The target is a STAS/SEC14 domain-containing protein from Sphingomonadales: MPHSVSHSIQFDAERKLLDLRIGGLVSPEDAAWIGEELRAAIRALGPDVGKHVTLYDASGVHVVPQETVELIKSTLDNPAVRALWARKVAFVVSTALARLQAQRLREVRPDIGIFDDRAEAIAWLMEE

The starting binder is a 119-residue nanobody: QVQLVESGGGLVQAGGSLRLSCAASGYTSSIKAMGWYRQAPGKERELVAGITLRNGRTYYADSVKGRFTISRDNAKNTVYLQMNSLKPEDTAVYYCAAMDLSPGLTLYWGQGTQVTVSS

Modelled complex:
Amino acid sequence: MPHSVSHSIQFDAERKLLDLRIGGLVSPEDAAWIGEELRAAIRALGPDVGKHVTLYDASGVHVVPQETVELIKSTLDNPAVRALWARKVAFVVSTALARLQAQRLREVRPDIGIFDDRAEAIAWLMEE
Amino acid sequence: QVQLVESGGGLVQAGGSLRLSCAASGYTSSIKAMGWYRQAPGKERELVAGITLRNGRTYYADSVKGRFTISRDNAKNTVYLQMNSLKPEDTAVYYCAAMDLSPGLTLYWGQGTQVTVSS
Repeated sequence: MPHSVSHSIQFDAERKLLDLRIGGLVSPEDAAWIGEELRAAIRALGPDVGKHVTLYDASGVHVVPQETVELIKSTLDNPAVRALWARKVAFVVSTALARLQAQRLREVRPDIGIFDDRAEAIAWLMEE
Repeated sequence: QVQLVESGGGLVQAGGSLRLSCAASGYTSSIKAMGWYRQAPGKERELVAGITLRNGRTYYADSVKGRFTISRDNAKNTVYLQMNSLKPEDTAVYYCAAMDLSPGLTLYWGQGTQVTVSS
């Protein structure tokens, strides 16, 4: 039986770090709502929008449907969403399939960091 | 073209309850999710609650968890927001939203309904 989606979003104000953790089976509809929650958290940053960094800890995701990848790509490229882009973005993945899917997001945003270790991802996000 | 019509707003005392309704008409089969946003004077429009239409999974802003419940009518593209334990901070114009995910994300908005919570 498929694992249901789970997620959490926290903000570390000292590091200006948005910390999304996500696991389970992420349908396109789930990704859409999680994206809306994340963007709400970004908008709450006010003048810090664009100065923040974002961690997508997807180590709990084995793979997502192809439709979910396409939704994320098209959403990321939407002008209203581009206005909210973080200074840096990192993904933490735990499977080869999830790594390949995160790499496809580089078609829209080439500078995405992709890691299999959370601490390494955070260290990279903190670099200038 | 999707039209969203909200109803159920009004004036209520703190601690009270209201139930908002949103009926979609002229909608397409590409609408996959519906939800509620709100905007208080001087603030940005913010997510309140969302629901996926196929599987019914719900999403809530932290500020309303445990107090508000989003639900849907399986027979129609209608969603409801049950608002309990209302606080003056919940005062806002509440907007129904529909998500079209084909292609990418498009949000359709209703006209808004005022909710005023007096102390």

Numbering runs sequentially along each chain, without an antibody scheme. The site centers on a target helix, where the large aromatic Trp33 lies among acidic Glu29, Asp30, Glu36 and Glu37. The binder meets it with all three variable loops (CDR1 to CDR3) and framework residues Tyr37 and Leu47. All structures and binding effects here come from computation rather than measurement. Each step makes substitutions in the current lead, the best binder so far.

Step 1. What happens on changing tyrosine 59 to lysine in CDR2, with glycine 104 to alanine and leucine 105 to aspartate in CDR3?

Result: The variant scores far below the starting design and has no reliable pose. Tyr59 had rested against target His7, Trp33 and Glu37 and hydrogen-bonded to Asp30. Removing that ring may be costly, as may placing aspartate near target Glu36, but the effects cannot be separated.

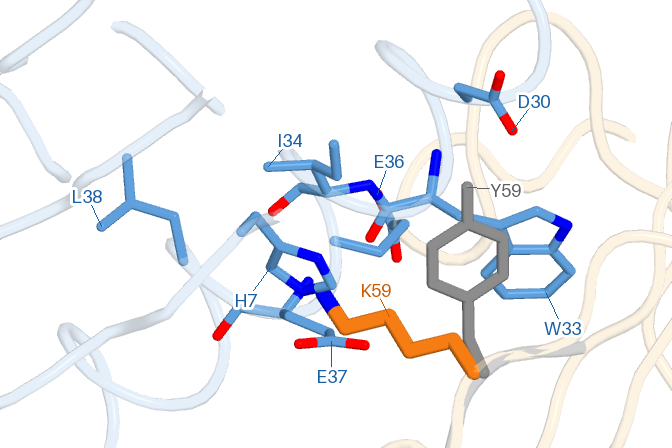
Tyrosine 59 to lysine, overlaid on the earlier pose, with the old side chain gray, the new one orange, and target residues including His7, Asp30 and Trp33 blue. Each close-up shows one of several predicted models, with close polar atoms joined by dashes; a bond that most other predictions lack is treated as absent in the text.

Step 2. How does glycine 35 to valine in CDR1 fare?

Result: It is predicted to be beneficial and becomes the current lead. Either residue only grazes target Trp33, so the benefit may be indirect. Binder Arg57 gains a salt bridge to target Asp30, although binder Ala33 and Ile51 lose contacts with target Trp33.

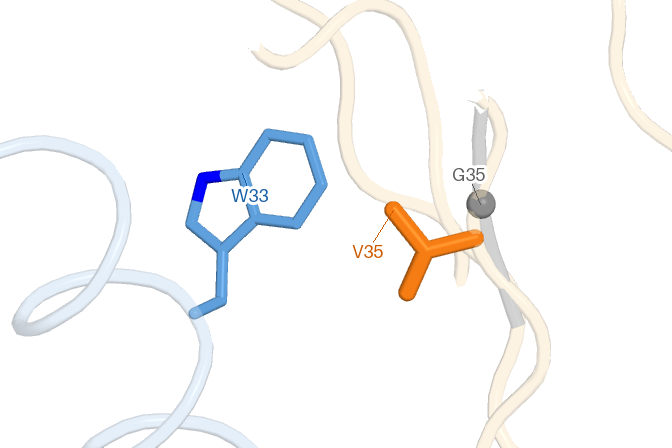
Glycine 35 to valine, beside target Trp33.

Step 3. What about lysine 32 to asparagine in CDR1?

Result: The substitution is predicted to be neutral and is not kept. Lysine lies against target Glu29 while asparagine only brushes it, suggesting that close contact here is dispensable.

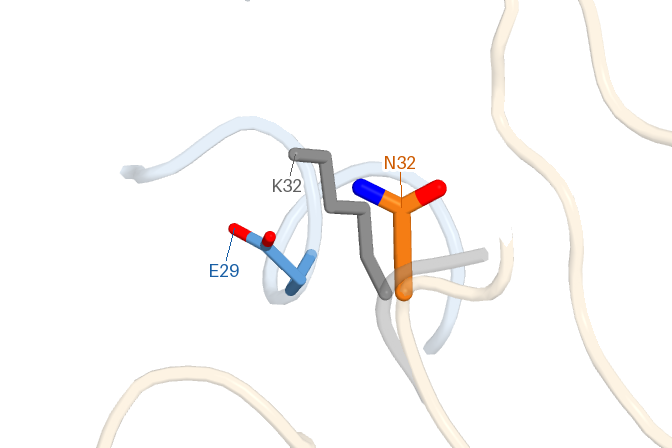
Lysine 32 to asparagine, beside target Glu29.

Step 4. What comes of combining methionine 34 to asparagine in CDR1, threonine 52 to isoleucine in CDR2 and leucine 107 to lysine in CDR3?

Result: The combination scores above the current lead and replaces it. Ile52 keeps threonine's contact with target Glu29 and also reaches Asp30. Lys107 forms a salt bridge with target Glu36, an acid that leucine scarcely reached. Position 34 makes no lasting target contact in either form. Added packing and charge pairing plausibly help, though no substitution can be credited alone.

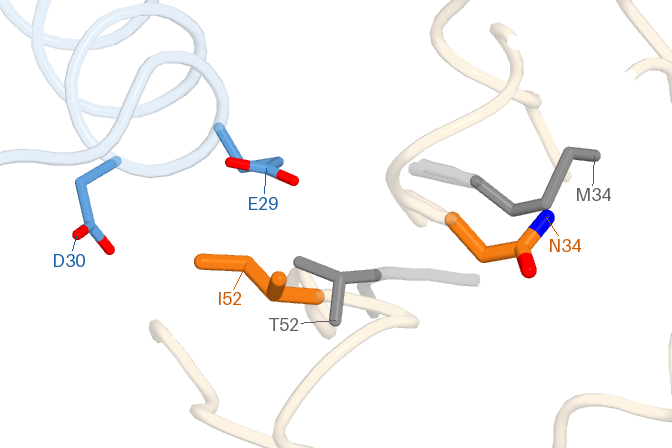
Threonine 52 to isoleucine and methionine 34 to asparagine, with target Glu29 and Asp30.

Step 5. Does isoleucine 52 to leucine make a difference?

Result: It is predicted to be deleterious, so isoleucine stays. Leucine retains target Glu29 but loses Asp30, and binder Lys107 loses its salt bridge. The two side chains are equal in size, so where they branch probably matters.

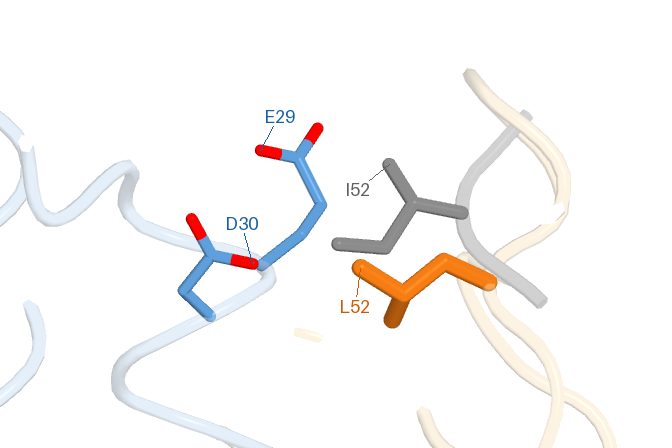
Isoleucine 52 to leucine, with target Glu29 and Asp30.

Step 6. What does lysine 32 to histidine do?

Result: It scores far below the current lead. Histidine touches target Ala32 as well as Glu29, while binder Leu105 leaves target Glu36. These contacts do not explain so large a drop, and neither does lost charge alone, since asparagine was tolerated.

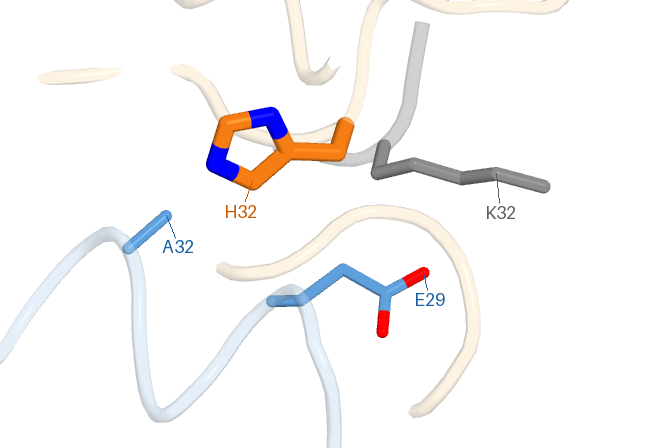
Lysine 32 to histidine, with target Glu29 and Ala32.

Step 7. How does the binder respond to glycine 50 to isoleucine in CDR2, plus glycine 104 to serine and leucine 105 to tryptophan?

Result: The set is predicted to be highly damaging, and the binder cannot be placed with confidence. Gly50 had skimmed target Trp33, Gly104 had skimmed target Leu71 and Ser74, and Leu105 had leaned on target Glu36. Every substitution adds bulk, making crowding a possible cause.

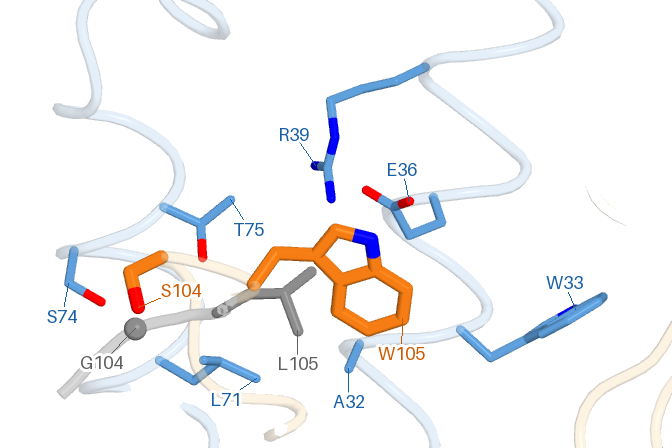
Leucine 105 to tryptophan and glycine 104 to serine, overlaid on the earlier pose, with target residues including Glu36, Leu71 and Ser74.

Step 8. What follows from arginine 57 to lysine in CDR2?

Result: It scores about level with the current lead, which keeps arginine. Lysine gives up contact with target Val5 but preserves the salt bridge to Asp30, suggesting that positive charge is the useful feature.

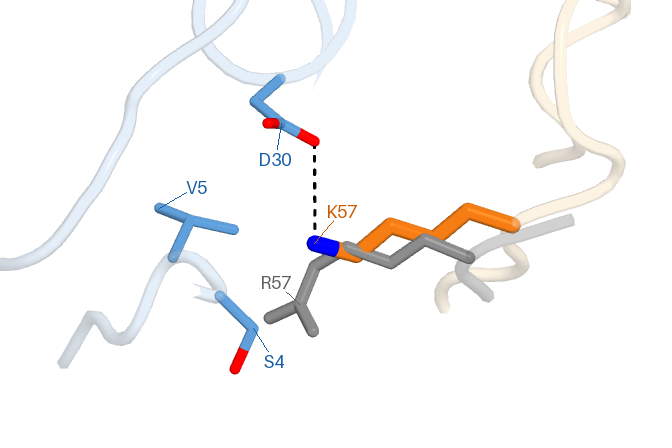
Arginine 57 to lysine, with target Ser4, Val5 and Asp30.

Step 9. What is the effect of valine 35 to glycine, restoring the original residue?

Result: The reversal is predicted to be advantageous and is carried forward. Val35 had come to rest against target Trp33. Glycine hardly reaches that ring, but binder Ala33, Tyr37 and Ile52 now settle against it. Since valine helped in step 2, the preference appears to depend on the substitutions made in between.

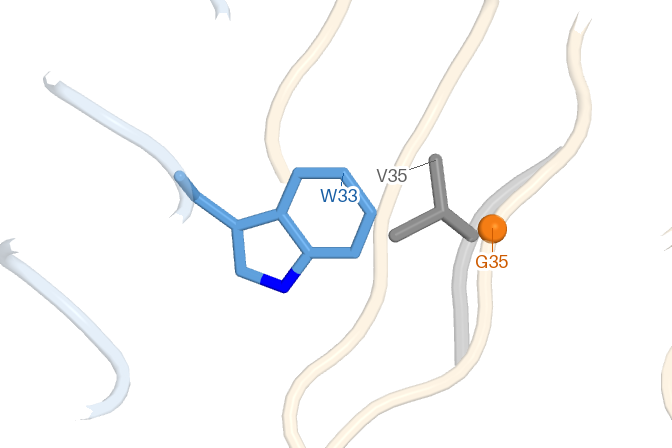
Valine 35 to glycine, beside target Trp33.

Step 10. How does tyrosine 59 to valine compare?

Result: It scores far below the current lead. Tyrosine spans target His7, Trp33 and Ile34 and hydrogen-bonds to Asp30, whereas valine reaches only Trp33. A short side chain with no hydroxyl seems unable to cover this patch.

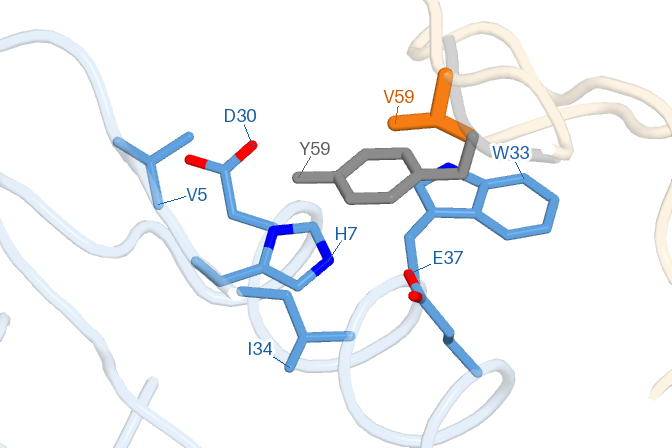
Tyrosine 59 to valine, with target residues including His7, Asp30, Trp33 and Ile34.

Step 11. What happens with isoleucine 52 to phenylalanine?

Result: A strongly deleterious effect is predicted, and no dependable pose emerges. Isoleucine fits against target Glu29, Asp30 and Trp33, in a space that may be too tight for a rigid ring.

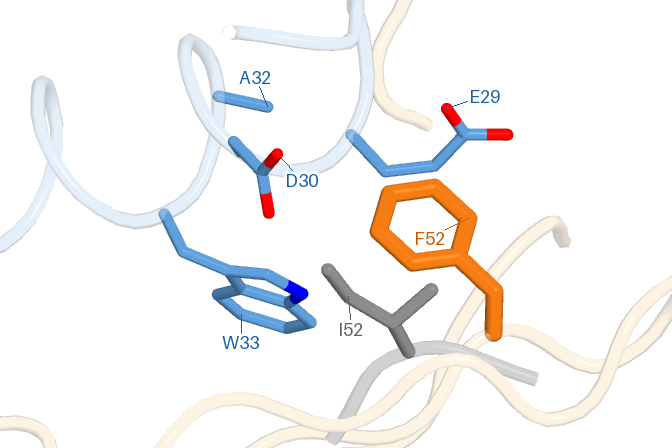
Isoleucine 52 to phenylalanine, with target Glu29, Asp30, Ala32 and Trp33.

Step 12. What about lysine 32 to asparagine, glycine 50 to valine and, in CDR3, leucine 101 to tryptophan?

Result: Together they score far below the current lead, leaving the pose uncertain. Asparagine was tolerated in an earlier lead, so suspicion falls on added bulk at position 50, beside target Trp33, or at 101, where leucine meets target Pro28 and Glu29. Neither is tested alone.

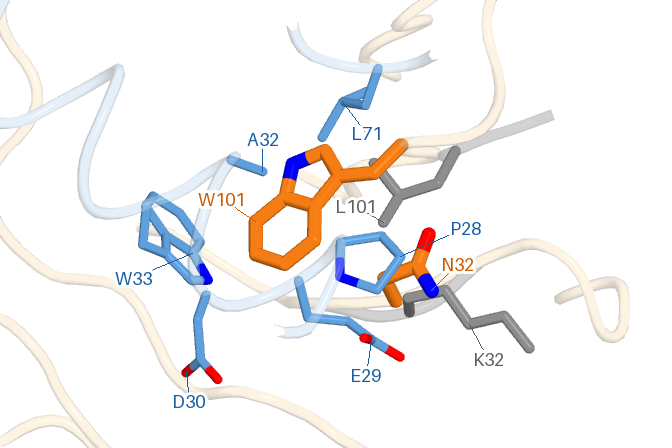
Leucine 101 to tryptophan and lysine 32 to asparagine, overlaid on the earlier pose, with target residues including Pro28 and Glu29.

Step 13. Does arginine 54 to glutamine in CDR2 make a difference?

Result: It is predicted to be tolerated, with little change, and arginine stays. Arg54 hydrogen-bonds to target Ser27 and forms a salt bridge with Glu29, while glutamine holds neither. Such polar contacts may bring little net gain, because forming them means giving up interactions with water.

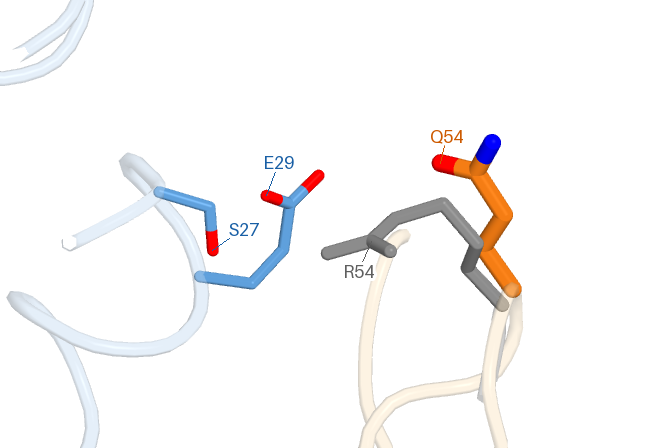
Arginine 54 to glutamine, with target Ser27 and Glu29.

Step 14. What comes of alanine 33 to phenylalanine in CDR1, with tyrosine 59 to phenylalanine and leucine 105 to tyrosine?

Result: The combination is predicted to be severely damaging and yields no trustworthy pose. Rings replace Ala33, which touched target Trp33, and Leu105, which touched target Ala32. Position 59 also loses the hydroxyl suited to bonding with target Asp30. Crowding, the missing hydroxyl or both could be responsible.

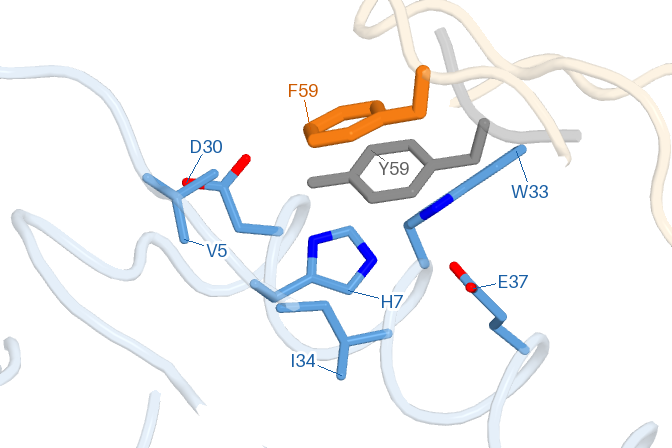
Tyrosine 59 to phenylalanine, with target residues including His7, Asp30 and Trp33.

Step 15. How does isoleucine 52 to tyrosine fare?

Result: It scores far below the current lead, with its placement unresolved. As with phenylalanine, the ring probably fits poorly against target Glu29, Asp30 and Trp33, and a hydroxyl offers no rescue.

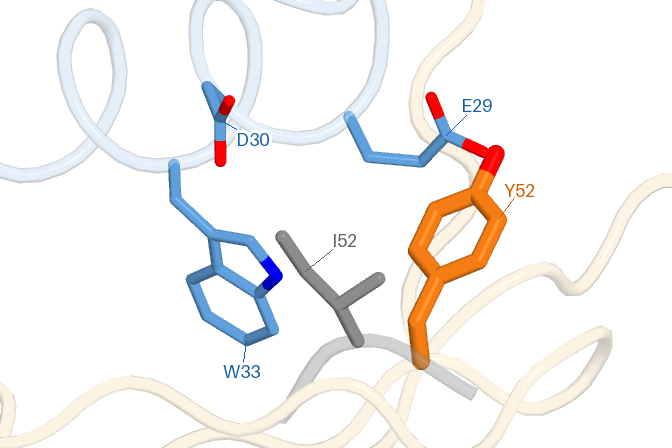
Isoleucine 52 to tyrosine, with target Glu29, Asp30 and Trp33.

Step 16. What does lysine 32 to glycine do?

Result: It is predicted to be deleterious. Contact with target Glu29 fades and binder Ile52 leaves target Trp33, although CDR3 picks up target Thr75 and Asn78. Asparagine also loosened the Glu29 contact without penalty, so glycine's flexibility may be unsettling the loop.

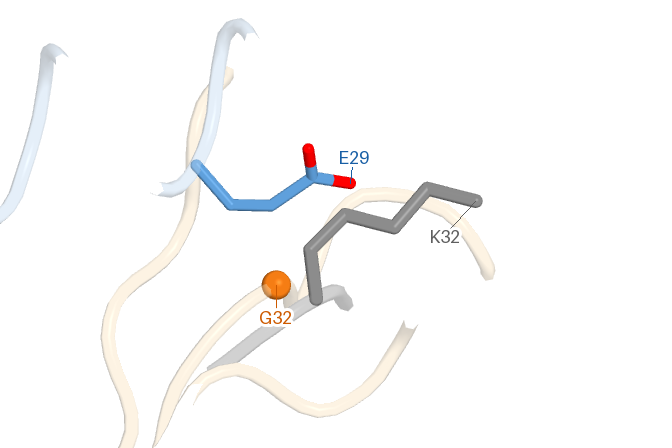
Lysine 32 to glycine, beside target Glu29.

Step 17. What follows from isoleucine 52 to asparagine, arginine 54 to lysine and lysine 107 to tyrosine?

Result: The variant scores far below the current lead. Asn52 trades isoleucine's packing for a hydrogen bond to target Asp30, and Tyr107 hydrogen-bonds to target Glu36. Salt bridges disappear from binder positions 54, 57 and 107. The new hydrogen bonds apparently cannot offset the combined losses.

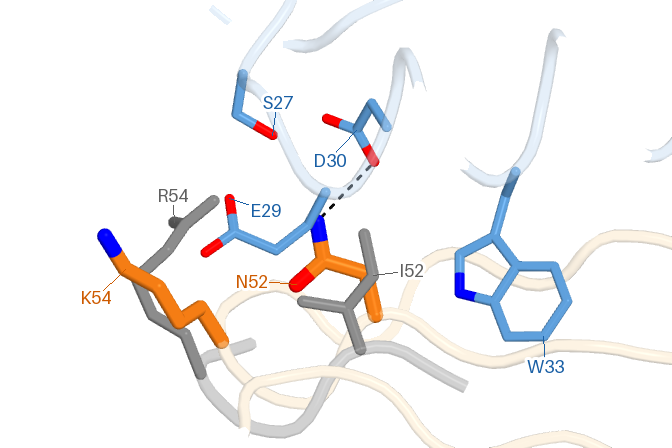
Isoleucine 52 to asparagine and arginine 54 to lysine, with target Ser27, Glu29, Asp30 and Trp33.

The best design overall is the lead from step 9: QVQLVESGGGLVQAGGSLRLSCAASGYTSSIKANGWYRQAPGKERELVAGIILRNGRTYYADSVKGRFTISRDNAKNTVYLQMNSLKPEDTAVYYCAAMDLSPGLTKYWGQGTQVTVSS

It carries methionine 34 to asparagine, threonine 52 to isoleucine and leucine 107 to lysine. It scores far above the start, and its interface is predicted with confidence.

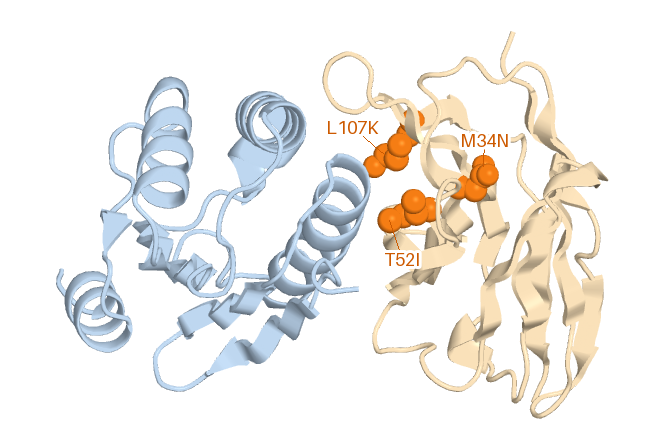
The final complex, with the target pale blue, the binder pale orange and side chains that differ from the start as orange spheres.

The predictions favor a binder that closes around target Trp33 and offers positive charges to the surrounding acids. The clearest preferences in the binder are tyrosine at 59, for its broad ring and hydrogen bond, and isoleucine at 52, for its compact, branched shape. Binder Ala33, Tyr37, Leu47 and Met99 complete the packing around the tryptophan, with glycine preferred at 35 in this setting.

Among the binder's charges, Lys107 pairs with target Glu36, and either arginine or lysine at 57 pairs with target Asp30, while the salt bridge from Arg54 appears optional. The predictions disfavor leucine or aromatic rings at 52, valine at 59, and histidine or glycine at 32. Extra bulk at binder positions 33, 50, 101, 104 and 105 also looks risky, though that evidence comes only from combined substitutions.